Substitutions in a minibinder against a Pseudomonadota oxidoreductase

The target was an oxidoreductase from Pseudomonadota, possibly one domain of it.

Target sequence: MRLSRAYMPGMKERNWGRVLFIASESALNIPVEMVDYGVSKTAMLGLARGLAKLMAGTNVTVNSVLPGPTLSEGVEDMLKAQNPGSTRPVAELAAEFVQKHRPSNILRRMATVDEVANLVAYAASPLSSATTGAALRVDGGTVDTI

Starting binder: LEFRISEGEEPVDDPNAFLVEVLFVYKDEDGNPVPILARVVVRVEDGGYTLTIQSEREVKLNL

Co-folded model of the target and the binder:
């Protein structure tokens, strides 16, 4: 297995690097209406784990990040299109969407883009030196298992 | 962090391939971290798979 830009060989040579696969909580809780999406996200977790093992004994870490419902610009646009003429705050529409379509979500709301970014920043920083081969959830508790 | 986390993957025109976003952070010659967000095509092949960078850009991380 090889990356075309060879970033990981350079990281291994210099004995430092961070690699983060952007997956989804759907990798663990595959939605029946999006099986192909869920399966591809699950495959990413396996790939990330394998690459972490290839970096064994180095300071190169490889992880997956699993966001759940996240209130991005595209999701805001979708919610507004689904609620034409509404004057309600988009965050309120987003919370109702989550409660209806993701009832296992513990926060009962969407994460902000910044909340997801905080996990990514930790995992990309020197502070995460003992975190590797992991599927790191930032999904508001949407995955209904430990 | 400036990359889009919630953006769904775009379809590829190969049924044996899928797209993944990968953040690579390496250190340059001066020891400065360089965060690169890549769109990577993973192609499933007999006996394994290959990873090809479709596009990439440097991003800003607020640590």
């Amino acid at each position: 297995m090889r990356l075309s830009r060879a970033y990981m060989p350079g990281m291994k040579e210099r004995n430092w690097g961070r690699v983060l696969f952007i997956a989804s909580e759907s990798a663990l809780n595959i939605p029946v209406e999006m099986v192909d999406y869920g399966v591809s996200k699950t495959a990413m977790l396996g790939l990330a784990r394998g690459l972490a093992k290839l970096m064994a004994g180095t300071n190169v870490t490889v992880n997956s990040v699993l966001p759940g419902p996240t209130l991005s610009e595209g999701v805001e646009d979708m919610l507004k299109a689904q609620n034409p003429g509404s004057t309600r705050p988009v965050a309120e529409l987003a919370a109702e969407f989550v409660q209806k379509h993701r009832p296992s979500n513990i926060l009962r709301r969407m994460a902000t883009v910044d909340e997801v970014a905080n996990l990514v920043a930790y995992a990309a920083s020197p502070l995460s030196s003992a975190t590797t081969g992991a599927a790191l959830r930032v999904d508001g508790g949407t995955v209904d298992t430990i | 962090l400036e990359f889009r986390i919630s953006e769904g993957e775009e379809p590829v025109d190969d049924p044996n391939a899928f797209l993944v976003e990968v953040l690579f952070v390496y250190k340059d010659e001066d020891g400065n971290p360089v965060p690169i967000l890549a769109r990577v095509v993973v192609r499933v092949e007999d006996g394994g798979y290959t990873l090809t960078i479709q596009s990439e850009r440097e991003v800003k991380l607020n640590l």

All structures and binding effects here are computed estimates that only experiments could confirm.

With V12→A + F24→W applied to the starting binder, predicted binding went down. Binder loop position 12 had no steady contact either way. On strand 2, the larger indole kept the target's Y7, M11 and V19 but traded L3 for M8, and the pose shifted. The starting design remained the reference.

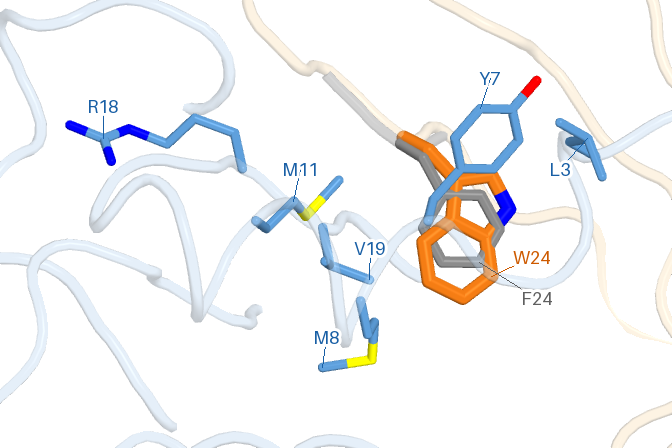
F24→W beside target L3, Y7, M8, M11 and V19, with the old side chain gray, the new one orange and target residues blue. The close-ups each come from a single predicted structure, whose polar contacts are dashed; the text goes by what most predictions agree on, which may be fewer bonds.

L1→Q + L63→M was called better by the prediction and became the reference. At the binder's N-terminus, glutamine gave up leucine's contacts with target A117 and V120. At the C-terminus, flexible methionine kept target A121 and S125 and added A124. Binder L51 also gained a backbone hydrogen bond to target R2, so the benefit had several possible sources.

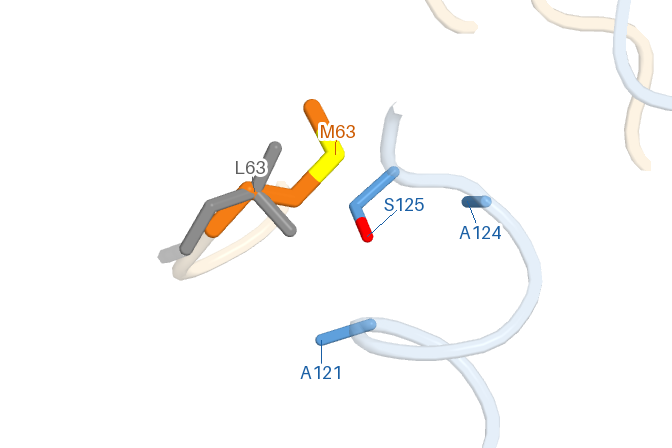
L63→M with target A121, A124 and S125.

The modelled interface after V20→Y + F24→W was much less stable. On strand 2, tyrosine hydrogen-bonded to the backbone of target S40 and kept M44 but lost valine's contact with F21. Tryptophan added target S4 and M8. Binder F18 lost target M44, and binder L51 lost R2 and L47, suggesting that the two larger rings fitted at their neighbours' expense.

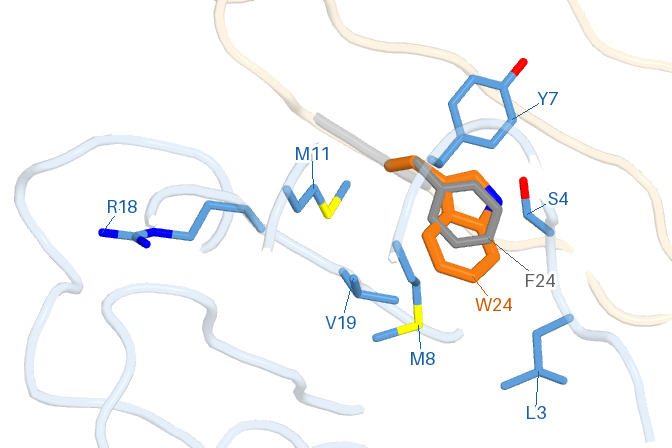
F24→W with target L3, S4, Y7, M8, M11 and V19.

Applying E21→K + F24→Y + V25→A + V40→L sent predicted binding sharply down, and no reliable pose remained. Binder E21 and V25 had paired through backbone hydrogen bonds with target I22 and R18, while F24 had filled a hydrophobic patch and V40, on strand 3, had made no steady contact. Changing so much of strand 2, including swapping strand-favouring valine for alanine, may have undermined the pairing.

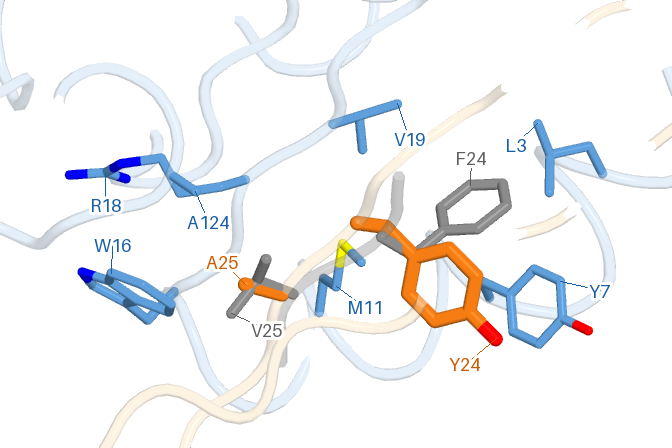
F24→Y + V25→A with target Y7, M11, W16, R18 and V19.

For K27→Q + A38→V, the computed call was far worse. Glutamine on strand 2 kept lysine's contact with target W16 and added a backbone hydrogen bond to R14, while valine on strand 3 newly reached target L3 and Y7. These local gains did not explain the result, though binder F18 and L51 suffered the same losses as in step 3.

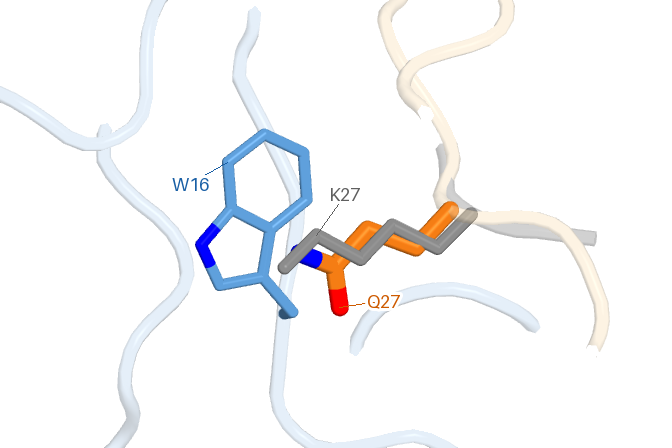
K27→Q with target W16.

The interface after F3→I + L19→V + V20→Y + P33→F was predicted to be more stable, and this became the reference. In a shifted pose, binder Y20 kept target F21 and M44 while hydrogen-bonding to the backbones of S40 and M44. On strand 3, F33 reached target W16 and P126, which proline had not. Binder I3 and V19 only grazed the target. The two aromatics were plausible contributors, although neither was tested alone.

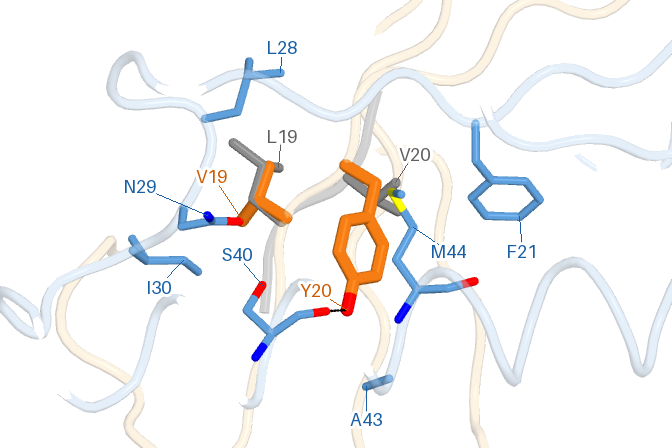
V20→Y + L19→V with target F21, N29, S40 and M44.

When V22→I + F24→W + Q54→L was applied, predicted binding went up, giving a new reference. Binder I22 still lay against target F21, position 54 on strand 4 stayed out of steady contact, and W24 added M8 to Y7, M11 and V19. The pose shifted, bringing binder I3 onto target M8, L51 and L54, while binder Y26 and I36 loosened from Y7. Tryptophan had featured in two losing steps, so its value probably depended on its surroundings.

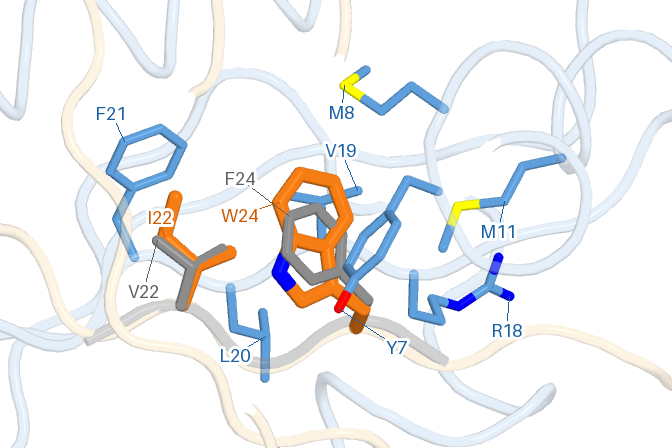
F24→W + V22→I with target Y7, M8, M11, V19 and F21.

V25→Y + I36→E + M63→N drew a far worse prediction, with no dependable pose. Binder V25 had nestled against target W16, R18 and A124, where tyrosine may have been too large. The other substitutions put polar groups where binder I36, on strand 3, had brushed target Y7 and M63 had covered A124 and S125.

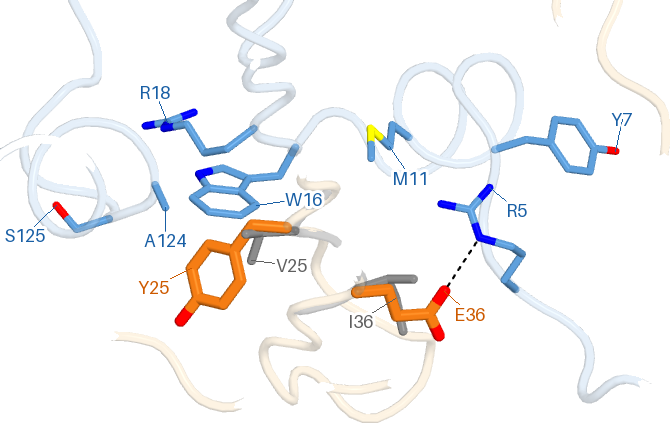
V25→Y + I36→E with target Y7, W16, R18 and A124.

The computed interface after E21→Q + E29→L + N62→D was less stable. Binder Q21 kept the backbone bond to target I22, and position 62 stayed marginal. In the loop after strand 2, leucine touched target R14 but could not replace glutamate's salt bridge to R5. That loss may have mattered, as may binder I3 and I5 slipping from target M8, L3 and Y7.

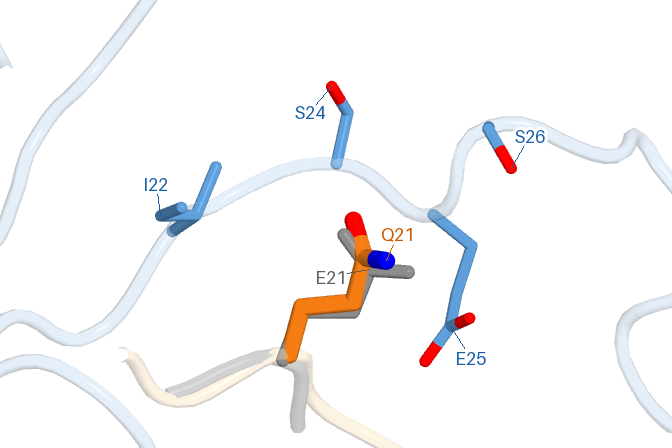
E21→Q with target I22, S24, E25 and S26.

With L51→I + E56→A, both on binder strand 4, predicted binding rose, and the pair was carried into the reference. Binder I51 only skimmed the target's L51, where leucine had made no steady contact. Alanine gave up glutamate's salt bridge to target R2 and hydrogen bond to Y7. The contacts did not explain the gain, though isoleucine's preference for strands might have helped.

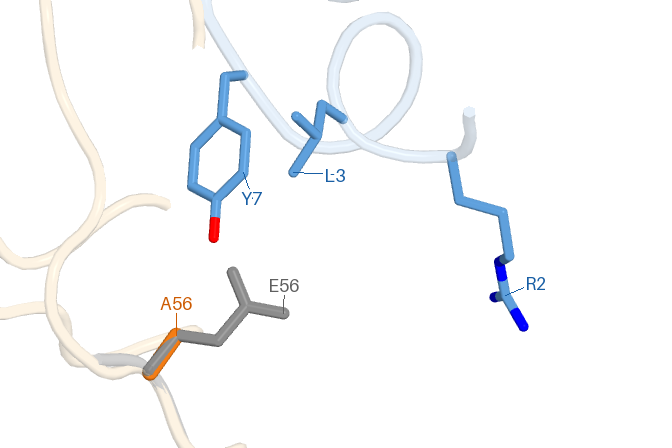
E56→A with target R2, L3 and Y7.

The predicted verdict on E21→A + I22→V + L23→Q + M63→F was worse. Strand 2 kept its backbone bonds to target I22 and L20 and its contact with F21, but binder Q23 now set a polar amide against hydrophobic L20, a likely cost. At the C-terminus, phenylalanine exchanged target A124 for P126.

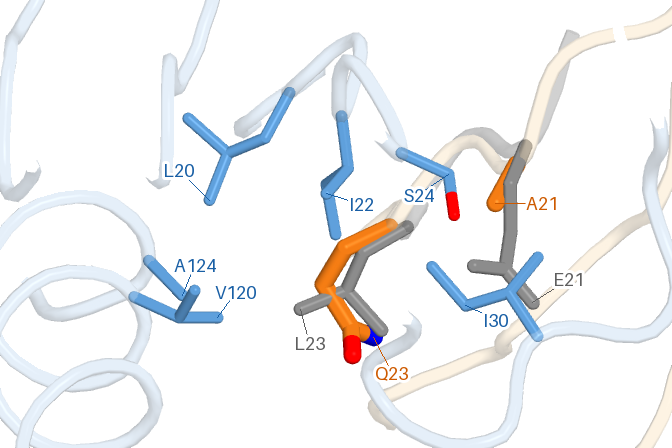
L23→Q + E21→A with target L20, I22, V120 and A124.

After S6→A + Y20→R, the modelled interface was far less stable. Binder position 6, on strand 1, lost only a faint contact with target L3. Arginine still hydrogen-bonded to target S40 and touched M44, but lacked tyrosine's contacts with F21 and L47. A flexible, charged side chain probably suited this hydrophobic pocket poorly.

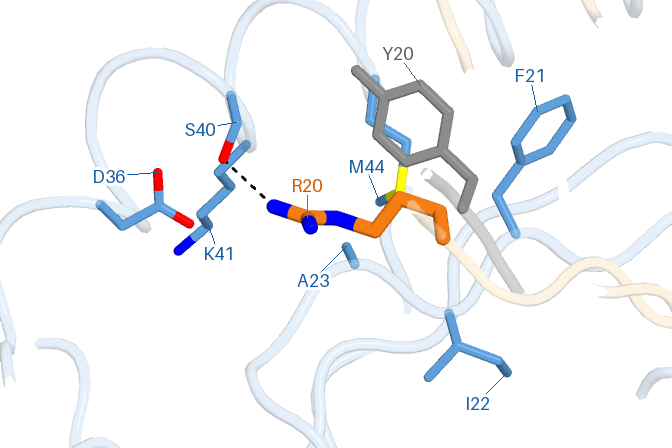
Y20→R with target F21, S40 and M44.

Introducing I3→V + W24→Y + F33→S + Y49→I lowered predicted binding greatly. Every side chain shrank. Binder V3 lost target M8, Y24 lost M11, and S33 lost P126 while scarcely reaching W16. On strand 4, I49 kept only target L47, whereas tyrosine had also covered G50, L51 and L54. The cost probably came from reduced hydrophobic burial across several sites.

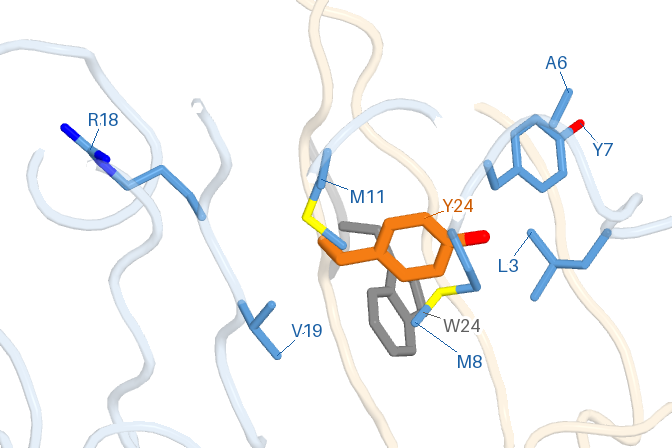
W24→Y with target Y7, M8, M11 and V19.

Q1→F + E29→Y + M63→K was computed to be far worse. Binder F1 found no steady partner, Y29 traded the salt bridge with target R5 for a glancing contact with R14, and charged K63 left target A124 and S125. As in step 9, removing E29 accompanied a decline, again with other substitutions present.

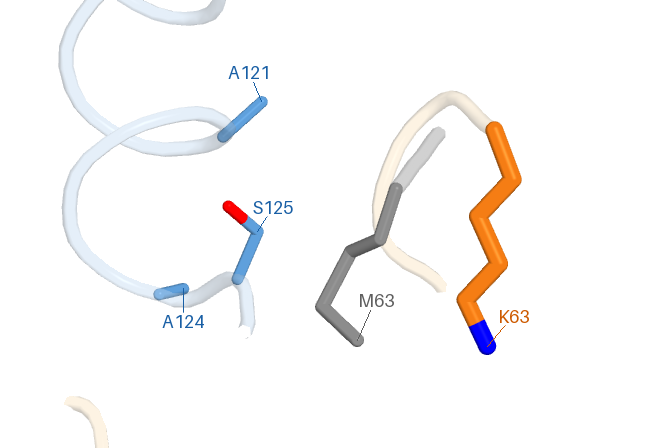
M63→K with target A121, A124 and S125.

The interface after Q1→V + E7→V + E21→K + K27→G was predicted to be much less stable. Binder V1 made no steady contact, V7 on strand 1 lost target L3, and K21 kept the backbone bond to I22. Glycine largely gave up target W16 and lost the hydrogen bond to R14, perhaps by loosening the end of strand 2. Binder Y20 also left target F21.

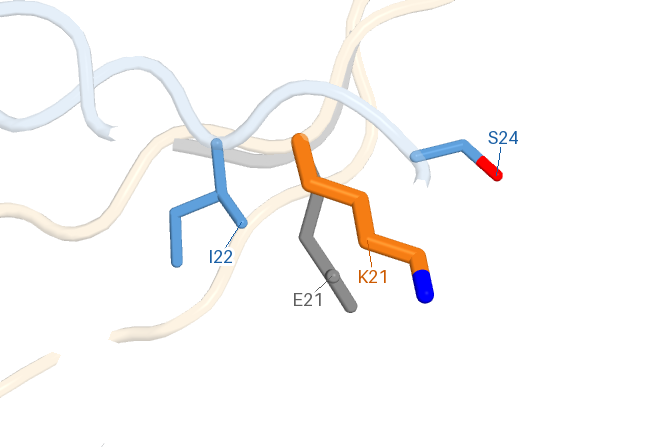
E21→K with target I22 and S24.

With V42→Y + I51→Y + I53→Y on strands 3 and 4, predicted binding fell steeply. Binder Y51 reached target L47 and Y53 added L3, but Y42 lost valine's contacts with F21 and L47. The pose shifted and binder I3 left target M8, L51 and L54, suggesting that the added rings crowded the interface.

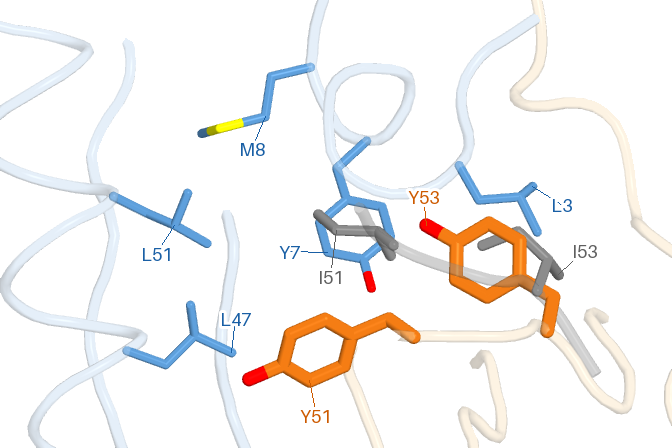
I53→Y + I51→Y with target L3, Y7, L47 and L51.

For Q1→L + Y20→A + Y26→F + I53→V, the prediction was far worse. Binder L1 made no steady contact, and F26 on strand 2 swapped target A6 for Y7 as the pose shifted. Alanine at 20 kept only target M44, losing F21, L47 and the S40 hydrogen bond, while binder V53 no longer reached Y7. Both smaller side chains plausibly left gaps.

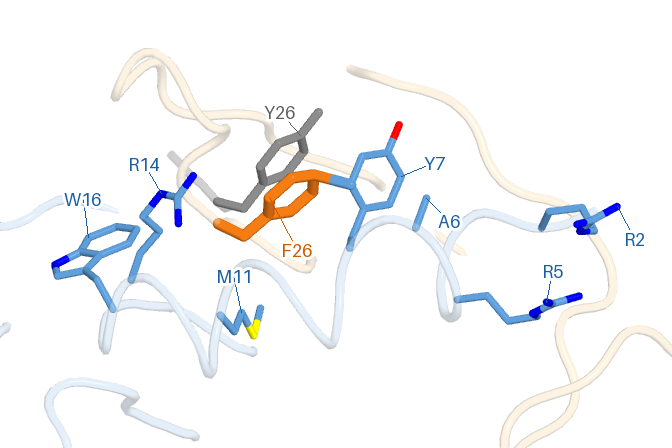
Y26→F with target A6, Y7 and M11.

The computed interface after E7→P + V25→I + Y26→S was far less stable. Binder I25 preserved valine's contacts, but S26 lost target A6 and P7 moved from target L3 to M1. Proline lacks a backbone NH and may have distorted strand 1, consistent with the shifted pose and binder I5 leaving target Y7 and P9.

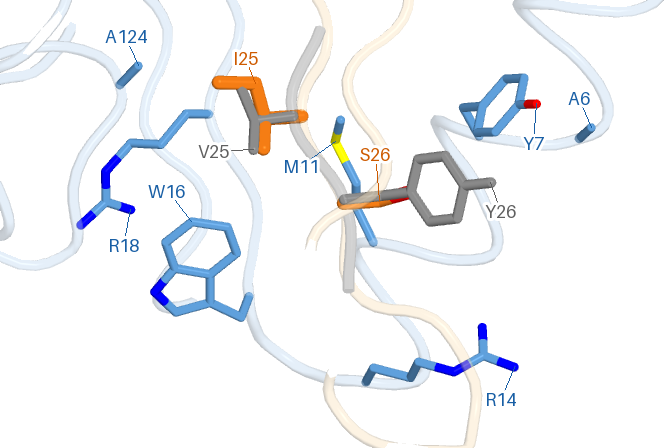
V25→I + Y26→S with target A6, M11, W16, R18 and A124.

When Y20→W + I53→E was applied, predicted binding dropped heavily. Tryptophan lay against target S40 and M44 but lost F21, L47 and the hydrogen bond, perhaps because its shape did not fit. Charged binder E53 lost target Y7, and the shifted pose pulled binder I3 from target M8, L51 and L54.

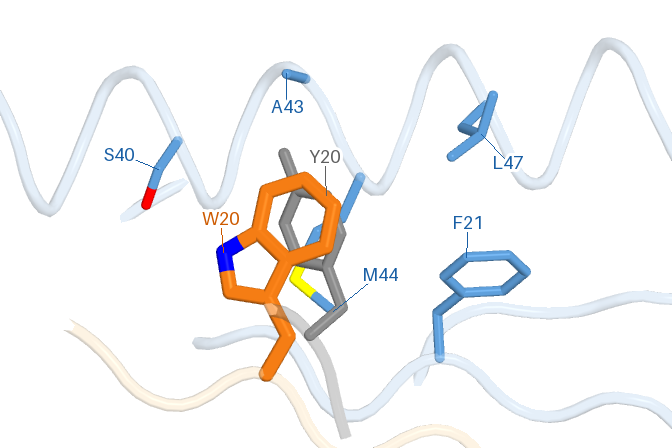
Y20→W with target F21, S40, M44 and L47.

The best design overall came from step 10 and carried the substitutions of steps 2, 6, 7 and 10. It had a confidently modelled interface and was predicted to bind far better than the start.

Final binder: QEIRISEGEEPVDDPNAFVYEILWVYKDEDGNFVPILARVVVRVEDGGYTITILSAREVKLNM

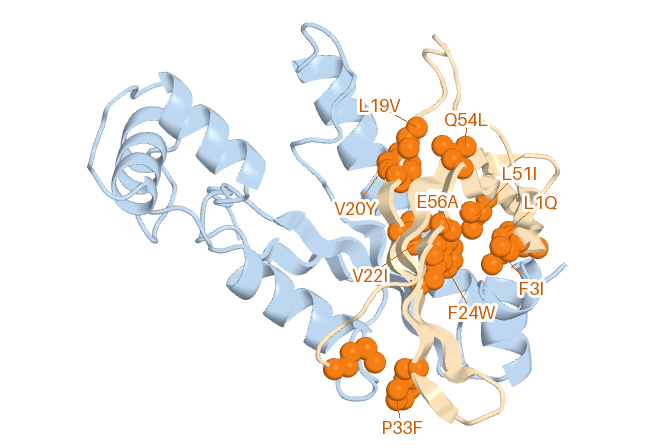
The whole final complex, with the target pale blue, the binder pale orange and side chains that differ from the start as orange spheres.

For this target, the predictions favored a binder strand paired through its backbone at positions 21, 23 and 25 with target I22, L20 and R18. Along that strand they favored tyrosine at 20 for target F21, M44, L47 and S40, hydrophobic residues at 22 and 23, tryptophan at 24 for target Y7, M8, M11 and V19, a compact branched residue at 25, and tyrosine at 26. The rings at 20 and 24 paid off only alongside other changes.

Around this core, the favored binder had I3 and Y49 against the target helix bearing L51 and L54, I5 and I53 against target Y7, small V42 by target F21, K27 and F33 against target W16, E29 opposite target R5, and M63 against target A124 and S125. Since substitutions always came in groups, these preferences are inferences. The predictions disfavored shrinking the aromatic anchors, putting polar or charged groups on hydrophobic contacts, crowding positions 25, 42, 51 and 53 with rings, and placing glycine or proline in the contacting strands.